# Minibinder mutations against MazF

The target was the mRNA interferase MazF from Pseudonocardiaceae.

Target sequence: MSPLRGEIWDTNRPHLTQVLVVSGGMYNALPDVPQVLVVPVVQDDFPGGWSVAVGEGSFAVVDRISPFRKAWLTKQKRRVDTGALTDVNNALFKILATE

Starting binder: SAEELLRELRDLAEEVMRIIRADPDSLSPDEAESLHRKLGALQTAYALEAPEEPDENSERIHELVQEAKRQLRRVYRAAKRREQ

Computed backbone of the complex, before any changes:
């Protein structure tokens, strides 16, 4: 089952226990692409311009977006709401627009 | 390398704990946020490079890093209150 954009997953990586999938379903479903794009999900981050509340006391740390192997995703936990995804998109846009 | 990143994590976390133990009021909110962000960035970099099975040393350093981050958040909140 391919990961979907807006899903929070547990991972098997040390120091990075949860991630939010931010890449779209067309990219995520490509069978010969072993990765998706994610941002870390944490409960101990600071309020700030690059961290976005995603519910349940968790924050998506958007300025740490990275490729992430599909095989490292262990369990889908939940899907964030549309408002949180919009906030994530806006934070990514600010990062990309900085020169 | 993963080994170098893990060493950087340990060294930074130990330095953070030394600063806070000596004088928790010495960090401005911006400094506390910067150190927390630096630890987080190193954690992400390590997670992308690390072997799949962590060893005892990696787990010990992770706990140290998590403690340093908790203390930075606590110091940040206290510093923001002093600014009010």
């Amino acid at each position: 089952m391919s990961p979907l954009r807006g899903e929070i997953w547990d991972t098997n990586r040390p120091h990075l226990t949860q991630v939010l999938v931010v890449s779209g379903g067309m990219y995520n479903a490509l069978p010969d692409v072993p990765q998706v794009l994610v941002v870390p999900v944490v409960q101990d981050d600071f309020p700030g311009g690059w961290s976005v509340a995603v519910g349940e006391g968790s924050f998506a740390v958007v300025d740490r977006i990275s490729p992430f192997r599909k095989a490292w995703l262990t369990k889908q936990k939940r899907r964030v709401d549309t408002g949180a995804l919009t906030d994530v998109n806006n934070a990514l846009f600010k990062i990309l627009a900085t020169e | 390398s993963a080994e170098e990143l893990l060493r950087e994590l340990r060294d930074l976390a130990e330095e953070v704990m030394r600063i806070i133990r000596a004088d928790p009021d010495s960090l401005s909110p911006d400094e506390a946020e910067s150190l927390h962000r630096k630890l987080g960035a190193l954690q992400t970099a390590y997670a992308l490079e690390a072997p799949e099975e962590p060893d005892e040393n990696s787990e010990r350093i992770h706990e140290l890093v998590q403690e340093a981050k908790r203390q930075l958040r606590r110091v940040y909140r206290a510093a923001k209150r002093r600014e009010q």

All structures and binding effects here were computed, and none was tested experimentally.

## Round 1: Q43E+Y46F

The predicted binding call for Q43E+Y46F was no change, so the starting design remained the baseline. On binder helix 2, the ring at position 46 still rested against target H15 and also reached P14, suggesting that its hydroxyl was dispensable. Binder E43 only grazed target H15.

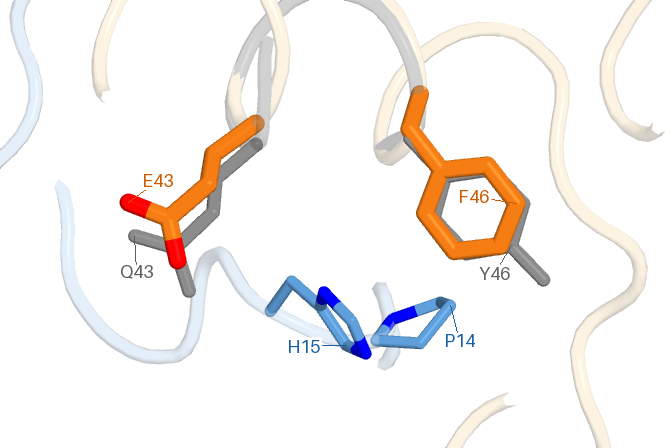
Y46F and Q43E, with old side chains in gray, new ones in orange and target P14 and H15 in blue. In every panel, a dashed line is a polar contact in that particular model; the text counts only contacts that most of the models share.

## Round 2: Q43F+T44V+A47T

When Q43F+T44V+A47T was introduced, the modeled complex was weaker, and the mutations were dropped. The variant could not be placed reliably. In the baseline, binder T44 hydrogen-bonded to target R64, and binder A47 sat against target L16. Losing the hydroxyl at 44 or adding a branch at 47 may have hurt.

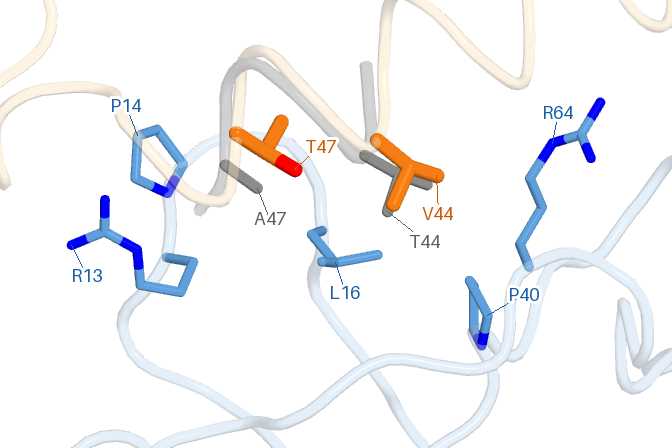
A47T and T44V near target R13, L16 and R64.

## Round 3: Y46V+P51T+Y76R

The bottom line on Y46V+P51T+Y76R was that predicted binding was unaffected, and the baseline stayed. Binder V46 still met target H15, while T51 remained peripheral. On helix 3, R76 kept contact with target F46 but not P47. Binder E52 also lost its hydrogen bond to target N12, apparently at little net cost.

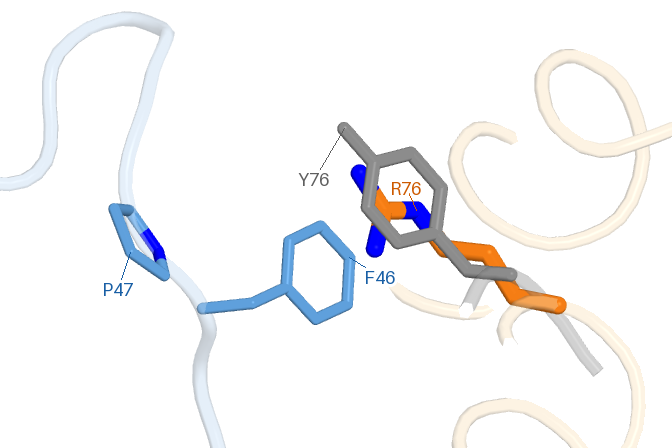
Y76R beside target F46 and P47.

## Round 4: H36L+Y46L+A47R

For H36L+Y46L+A47R, the predicted call was a large loss, and the set was discarded. No dependable pose emerged. The original side chains had lain against target F46, H15 and L16, respectively. A long, charged arginine in alanine's space was a plausible but unisolated cause.

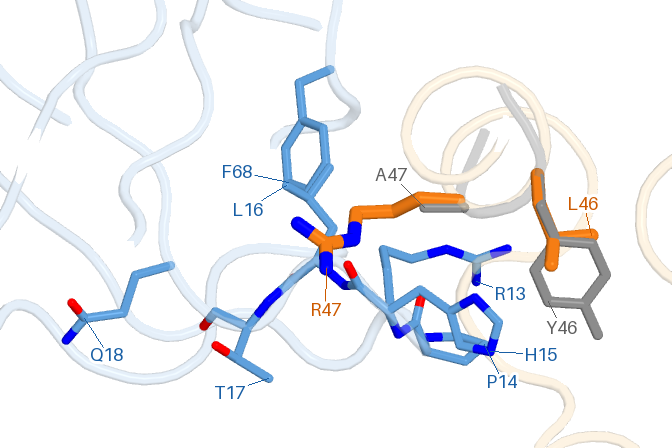
A47R and Y46L, laid onto the earlier design's pose, near target R13, P14, H15 and L16.

## Round 5: R37Y+A47V

With R37Y+A47V, the complex was predicted to be weaker, and neither mutation was kept. Its geometry was uncertain, but tyrosine could not have preserved the salt bridge from binder R37 to target D63. Valine may also have crowded the spot where the binder backbone bonded to target R13.

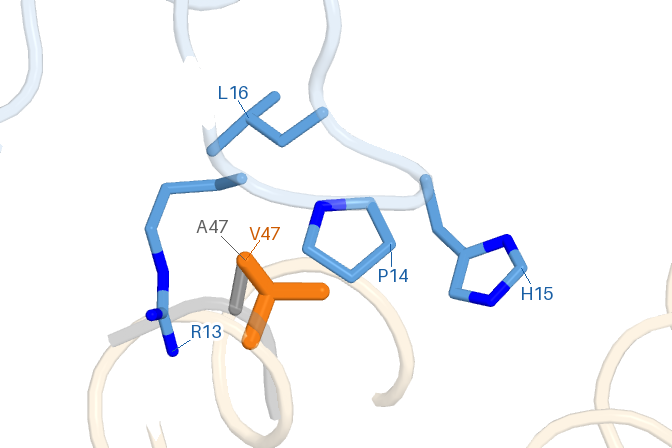
A47V among target R13, P14, H15 and L16.

## Round 6: A47W+K69H

A47W+K69H came down to poorer predicted binding, leaving the baseline in place. Binder W47 kept the backbone hydrogen bond to target R13 and touched F68 as well as L16. However, the salt bridge from binder K69 to target D44 disappeared, as did the bond from binder E52 to target N12. These losses may have outweighed the added packing.

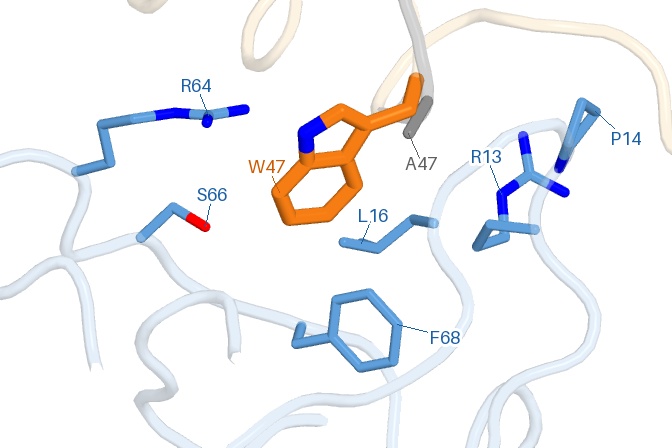
A47W near target R13, L16 and F68.

## Round 7: L48M+A50G

The computed call for L48M+A50G was a large gain, and this became the baseline. Binder L48 had contacted target F68, whereas the longer, flexible methionine reached both F68 and W72. In the binder loop, G50 gave up packing against target P14 but retained the backbone bond to R13, and binder P54 settled against target H15. Better aromatic contact, a more accommodating loop or both could have accounted for the gain.

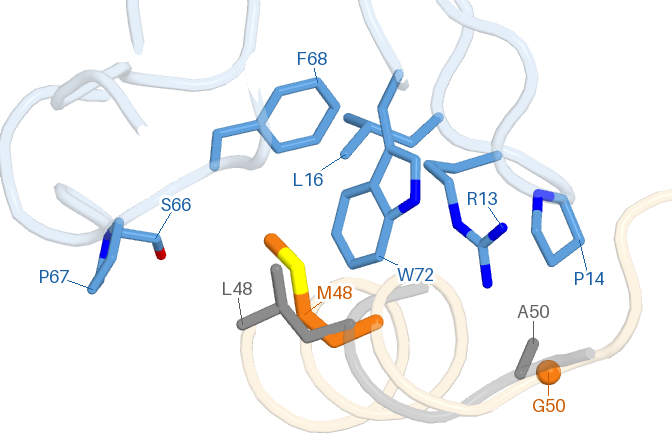
L48M and A50G with target R13, P14, F68 and W72.

## Round 8: E33Q+H36Y+G50T

Introducing E33Q+H36Y+G50T made the modeled complex much weaker, so the set was rejected. Binder Y36 added hydrogen bonding to target D44 and binder T50 touched target P14, while Q33 lost contact with target G48. Elsewhere, binder G40 and T44 lost their bonds to target R64, and E52 its bond to target N12. The new contacts may have come at the price of shifting helix 2.

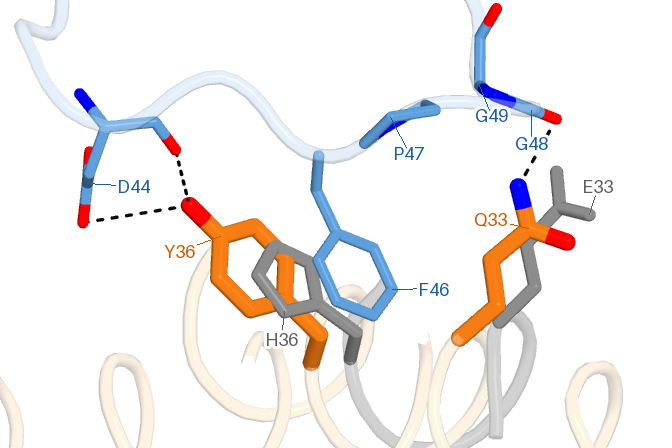
E33Q and H36Y near target D44, F46 and G48.

## Round 9: A47R+Q66D

The verdict on A47R+Q66D was much poorer predicted binding, and the baseline held. No trustworthy arrangement was found, as with A47R in round 4. Arginine may again have been too large beside target L16, though Q66D also put a negative charge at a binder position that had skimmed target D44.

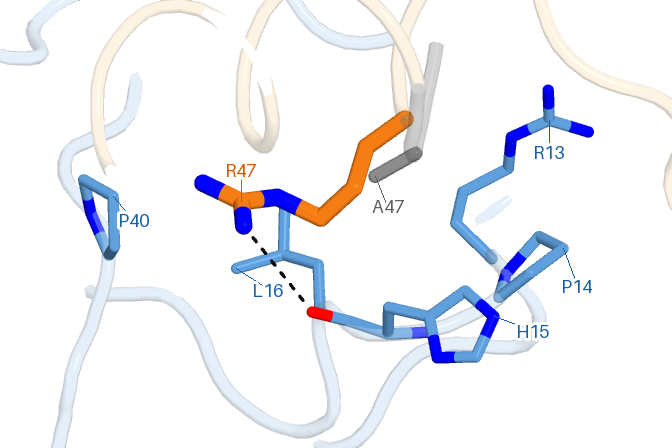
A47R near target R13, H15, L16 and P40.

## Round 10: E33K+R73Y

The predicted call on E33K+R73Y was a loss, and the pair was dropped. Both new side chains touched target F46, but tyrosine lacked the salt bridge and hydrogen bond that binder R73 had made with target D44. Binder T44 also lost its bond to target R64, which now had the like-charged binder R37 close by. Packing alone seemed a poor substitute for the charge pair.

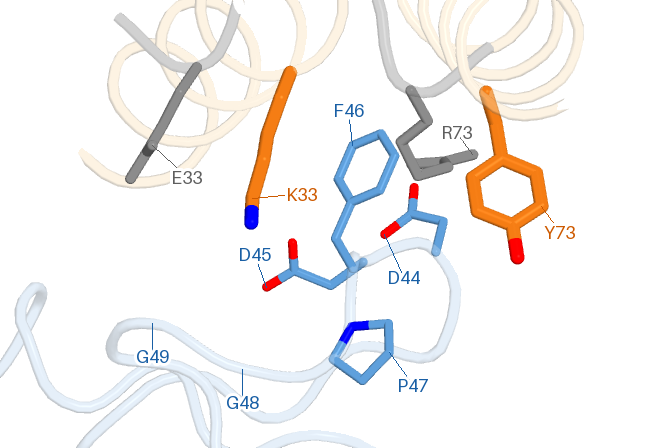
E33K and R73Y along the target loop from D44 to G49.

## Round 11: Q43E+T44N

When Q43E+T44N was introduced, the modeled complex was tighter, and it became the baseline. Binder Q43 had lacked a steady partner, but E43 formed a salt bridge with target R64. The amide-bearing N44 packed against that arginine and hydrogen-bonded to both its side chain and backbone. Binder S58 also gained bonds to target H15.

Q43E had made no such bridge in round 1, so its value probably depended on N44 or on the mutations kept from round 7.

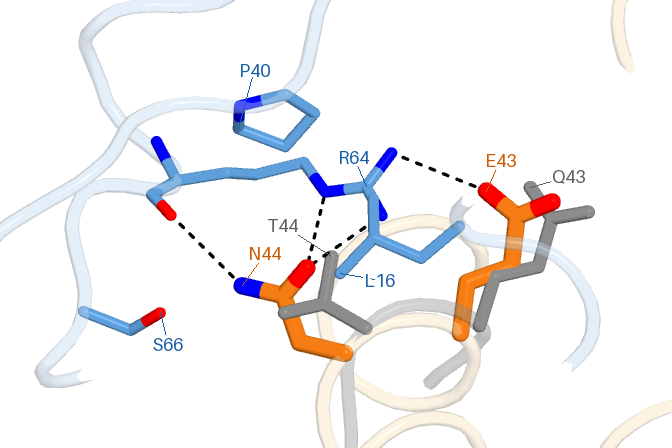
T44N and Q43E near target L16, R64 and S66.

## Round 12: Y46R+R73E

The bottom line on Y46R+R73E was far poorer predicted binding, and both were discarded. Binder R46 abandoned the tyrosine's contacts with target P14 and H15. Binder E73 faced target D44 with a like charge in place of a salt bridge, probably causing repulsion. Bonds from binder G40, E43 and N44 to target R64 were lost too.

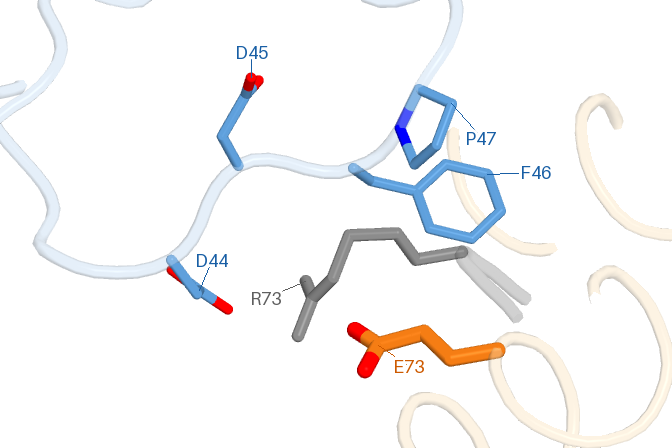
R73E beside target D44, F46 and P47.

## Round 13: E52Q+L72V+Y76F

The computed call for E52Q+L72V+Y76F was a loss, so the baseline was unchanged. Binder Q52 touched target N12 without the former hydrogen bond. Binder V72 gained packing against target F46, while F76 no longer reached target G48. Binder E43 and N44 also lost their bonds to the side chain of target R64, a possible cause that the local changes did not readily explain.

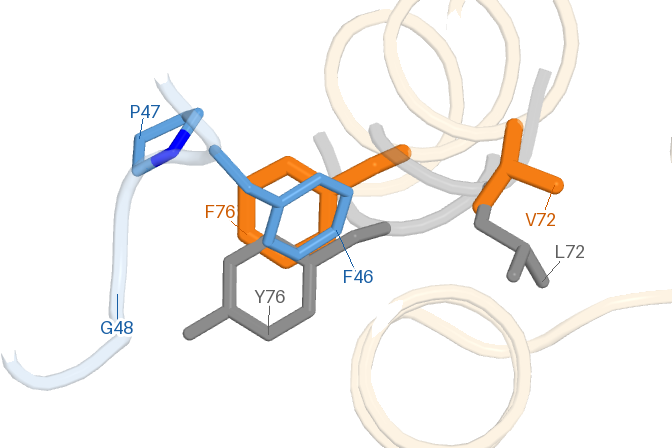
Y76F and L72V with target F46, P47 and G48.

## Round 14: S58L+R73L

With S58L+R73L, the predicted complex was much weaker, and neither leucine was kept. The model gave no reliable placement. Binder S58 had hydrogen-bonded to target H15, and binder R73 had paired with target D44. Nonpolar side chains could fill neither role, and the result fitted the earlier losses on replacing R73.

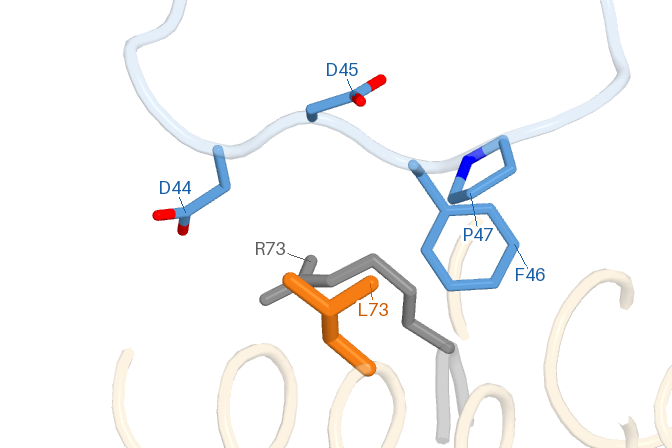
R73L near target D44, F46 and P47.

## Round 15: E33Y+M48Q+S58G

The verdict on E33Y+M48Q+S58G was improved predicted binding, making this the baseline. Binder Y33 extended its contact from target F46 to G49. Binder Q48 stayed against target W72 and traded packing on F68 for a hydrogen bond to the P67 backbone, which suited its amide. Binder G58 let go of target H15, but binder E43 and V65 picked it up. The gain could not be assigned to any one mutation.

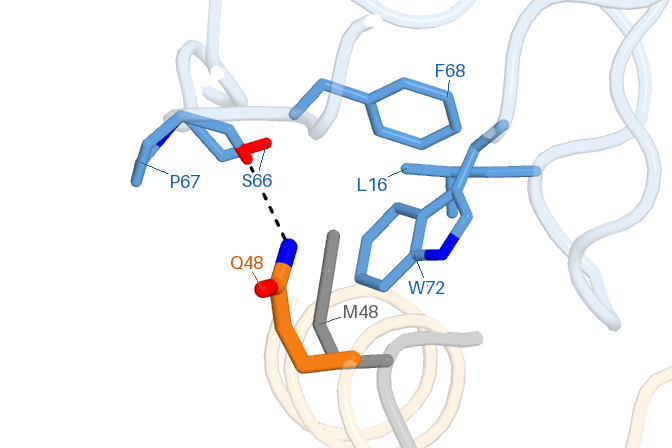
M48Q with target P67, F68 and W72.

## Round 16: E43R+E52L+Y76R

For E43R+E52L+Y76R, the predicted call was a large loss, and the set was rejected. The bound geometry was unresolved. E43R reversed the charge that had paired with target R64, and E52L removed a hydrogen-bonding partner for target N12. Y76R had been tolerated in round 3, making the charge reversal a likelier suspect.

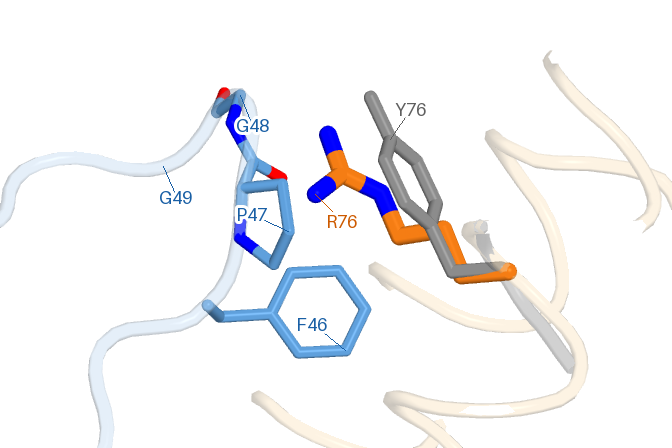
Y76R, laid onto the earlier design's pose, near target F46, P47, G48 and G49.

## Round 17: N44W+A47E

Introducing N44W+A47E left the modeled complex far weaker, and the baseline stayed. Binder W44 spread over a patch including target L16, P40 and F68, while binder E47 hydrogen-bonded to target H15 and the L16 backbone. Yet the bonds from binder G40 to target R64 and from binder E43 to target H15 vanished. The added bulk may have displaced the helix, and burying a carboxylate could have been costly.

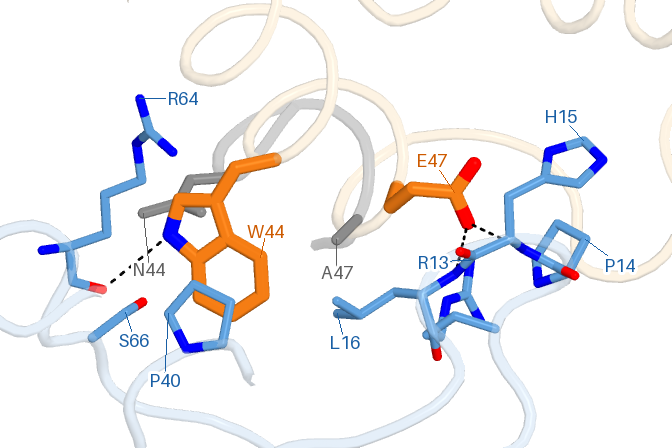
N44W and A47E among target H15, L16, P40 and R64.

## Round 18: G40A+E43Q+H62K

G40A+E43Q+H62K came down to much poorer predicted binding and was dropped. Neutral Q43 lost the glutamate's contacts with target H15 and R64. Binder A40 touched R64 but lacked glycine's backbone bond, and binder N44 lost its bond to the R64 backbone. Binder K62 still met target H15, so the damage probably centered on R64.

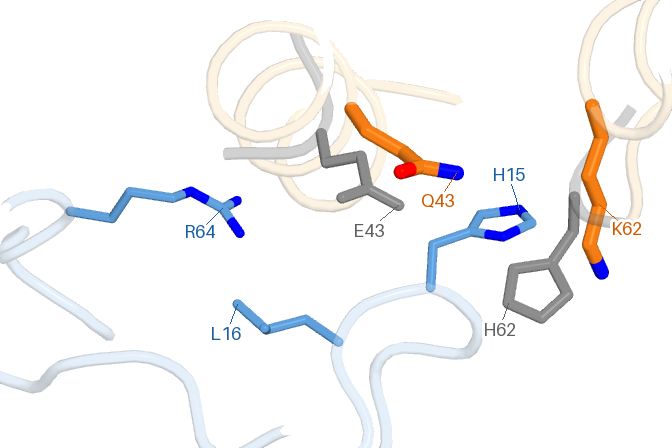
E43Q and H62K near target H15, L16 and R64.

## Round 19: E43Q+E49Q

The predicted binding call for E43Q+E49Q was a large loss, and neither was kept. Binder position 49 only brushed target R13 before and after. Q43 again lost hold of target H15 and R64, and binder G40 and N44 lost their bonds to R64 as well. This suggested that the charge at 43 supported the surrounding network, although E43Q was never tried alone.

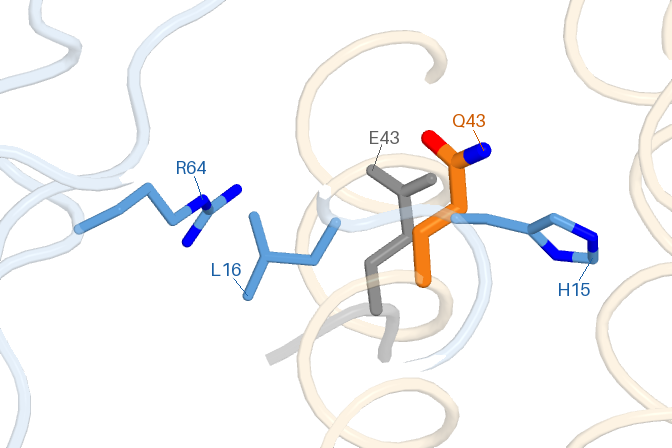
E43Q with target H15, L16 and R64.

## The resulting design

The best design came from round 15 and carried E33Y+Q43E+T44N+L48Q+A50G+S58G relative to the start. It was predicted to bind far better than the starting binder, with a confidently modeled interface.

Final binder: SAEELLRELRDLAEEVMRIIRADPDSLSPDEAYSLHRKLGALENAYAQEGPEEPDENGERIHELVQEAKRQLRRVYRAAKRREQ

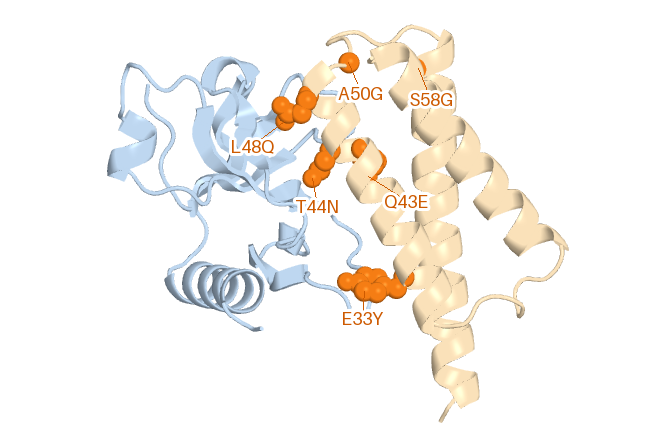
The whole final complex, with the target in pale blue, the binder in pale orange and side chains that differ from the start as orange spheres.

## What MazF wants from a binder

The predictions favored a polar network around target R64, with binder glycine at 40, glutamate at 43 and asparagine at 44. They also favored arginines at binder positions 37 and 73, opposite target D63 and D44, respectively.

Along the target loop from N12 to L16, the preferred binder had small A47 and G50, whose backbones bonded to target R13. Binder Y46, H62 and V65 lay against target H15, with phenylalanine or valine tolerated at 46, and binder E52 bonded to target N12. Binder rings at 33, 36 and 76 gathered around target F46. At binder position 48, flexible methionine or glutamine reached target W72.

The predictions disfavored variants that enlarged binder A47, replaced R73, put tryptophan at 44 or removed the negative charge at 43 once its network had formed. Because mutations always came in groups, these individual preferences remain inferences. Extra contacts repeatedly failed to improve predicted binding when bonds to target R64 were lost along the way.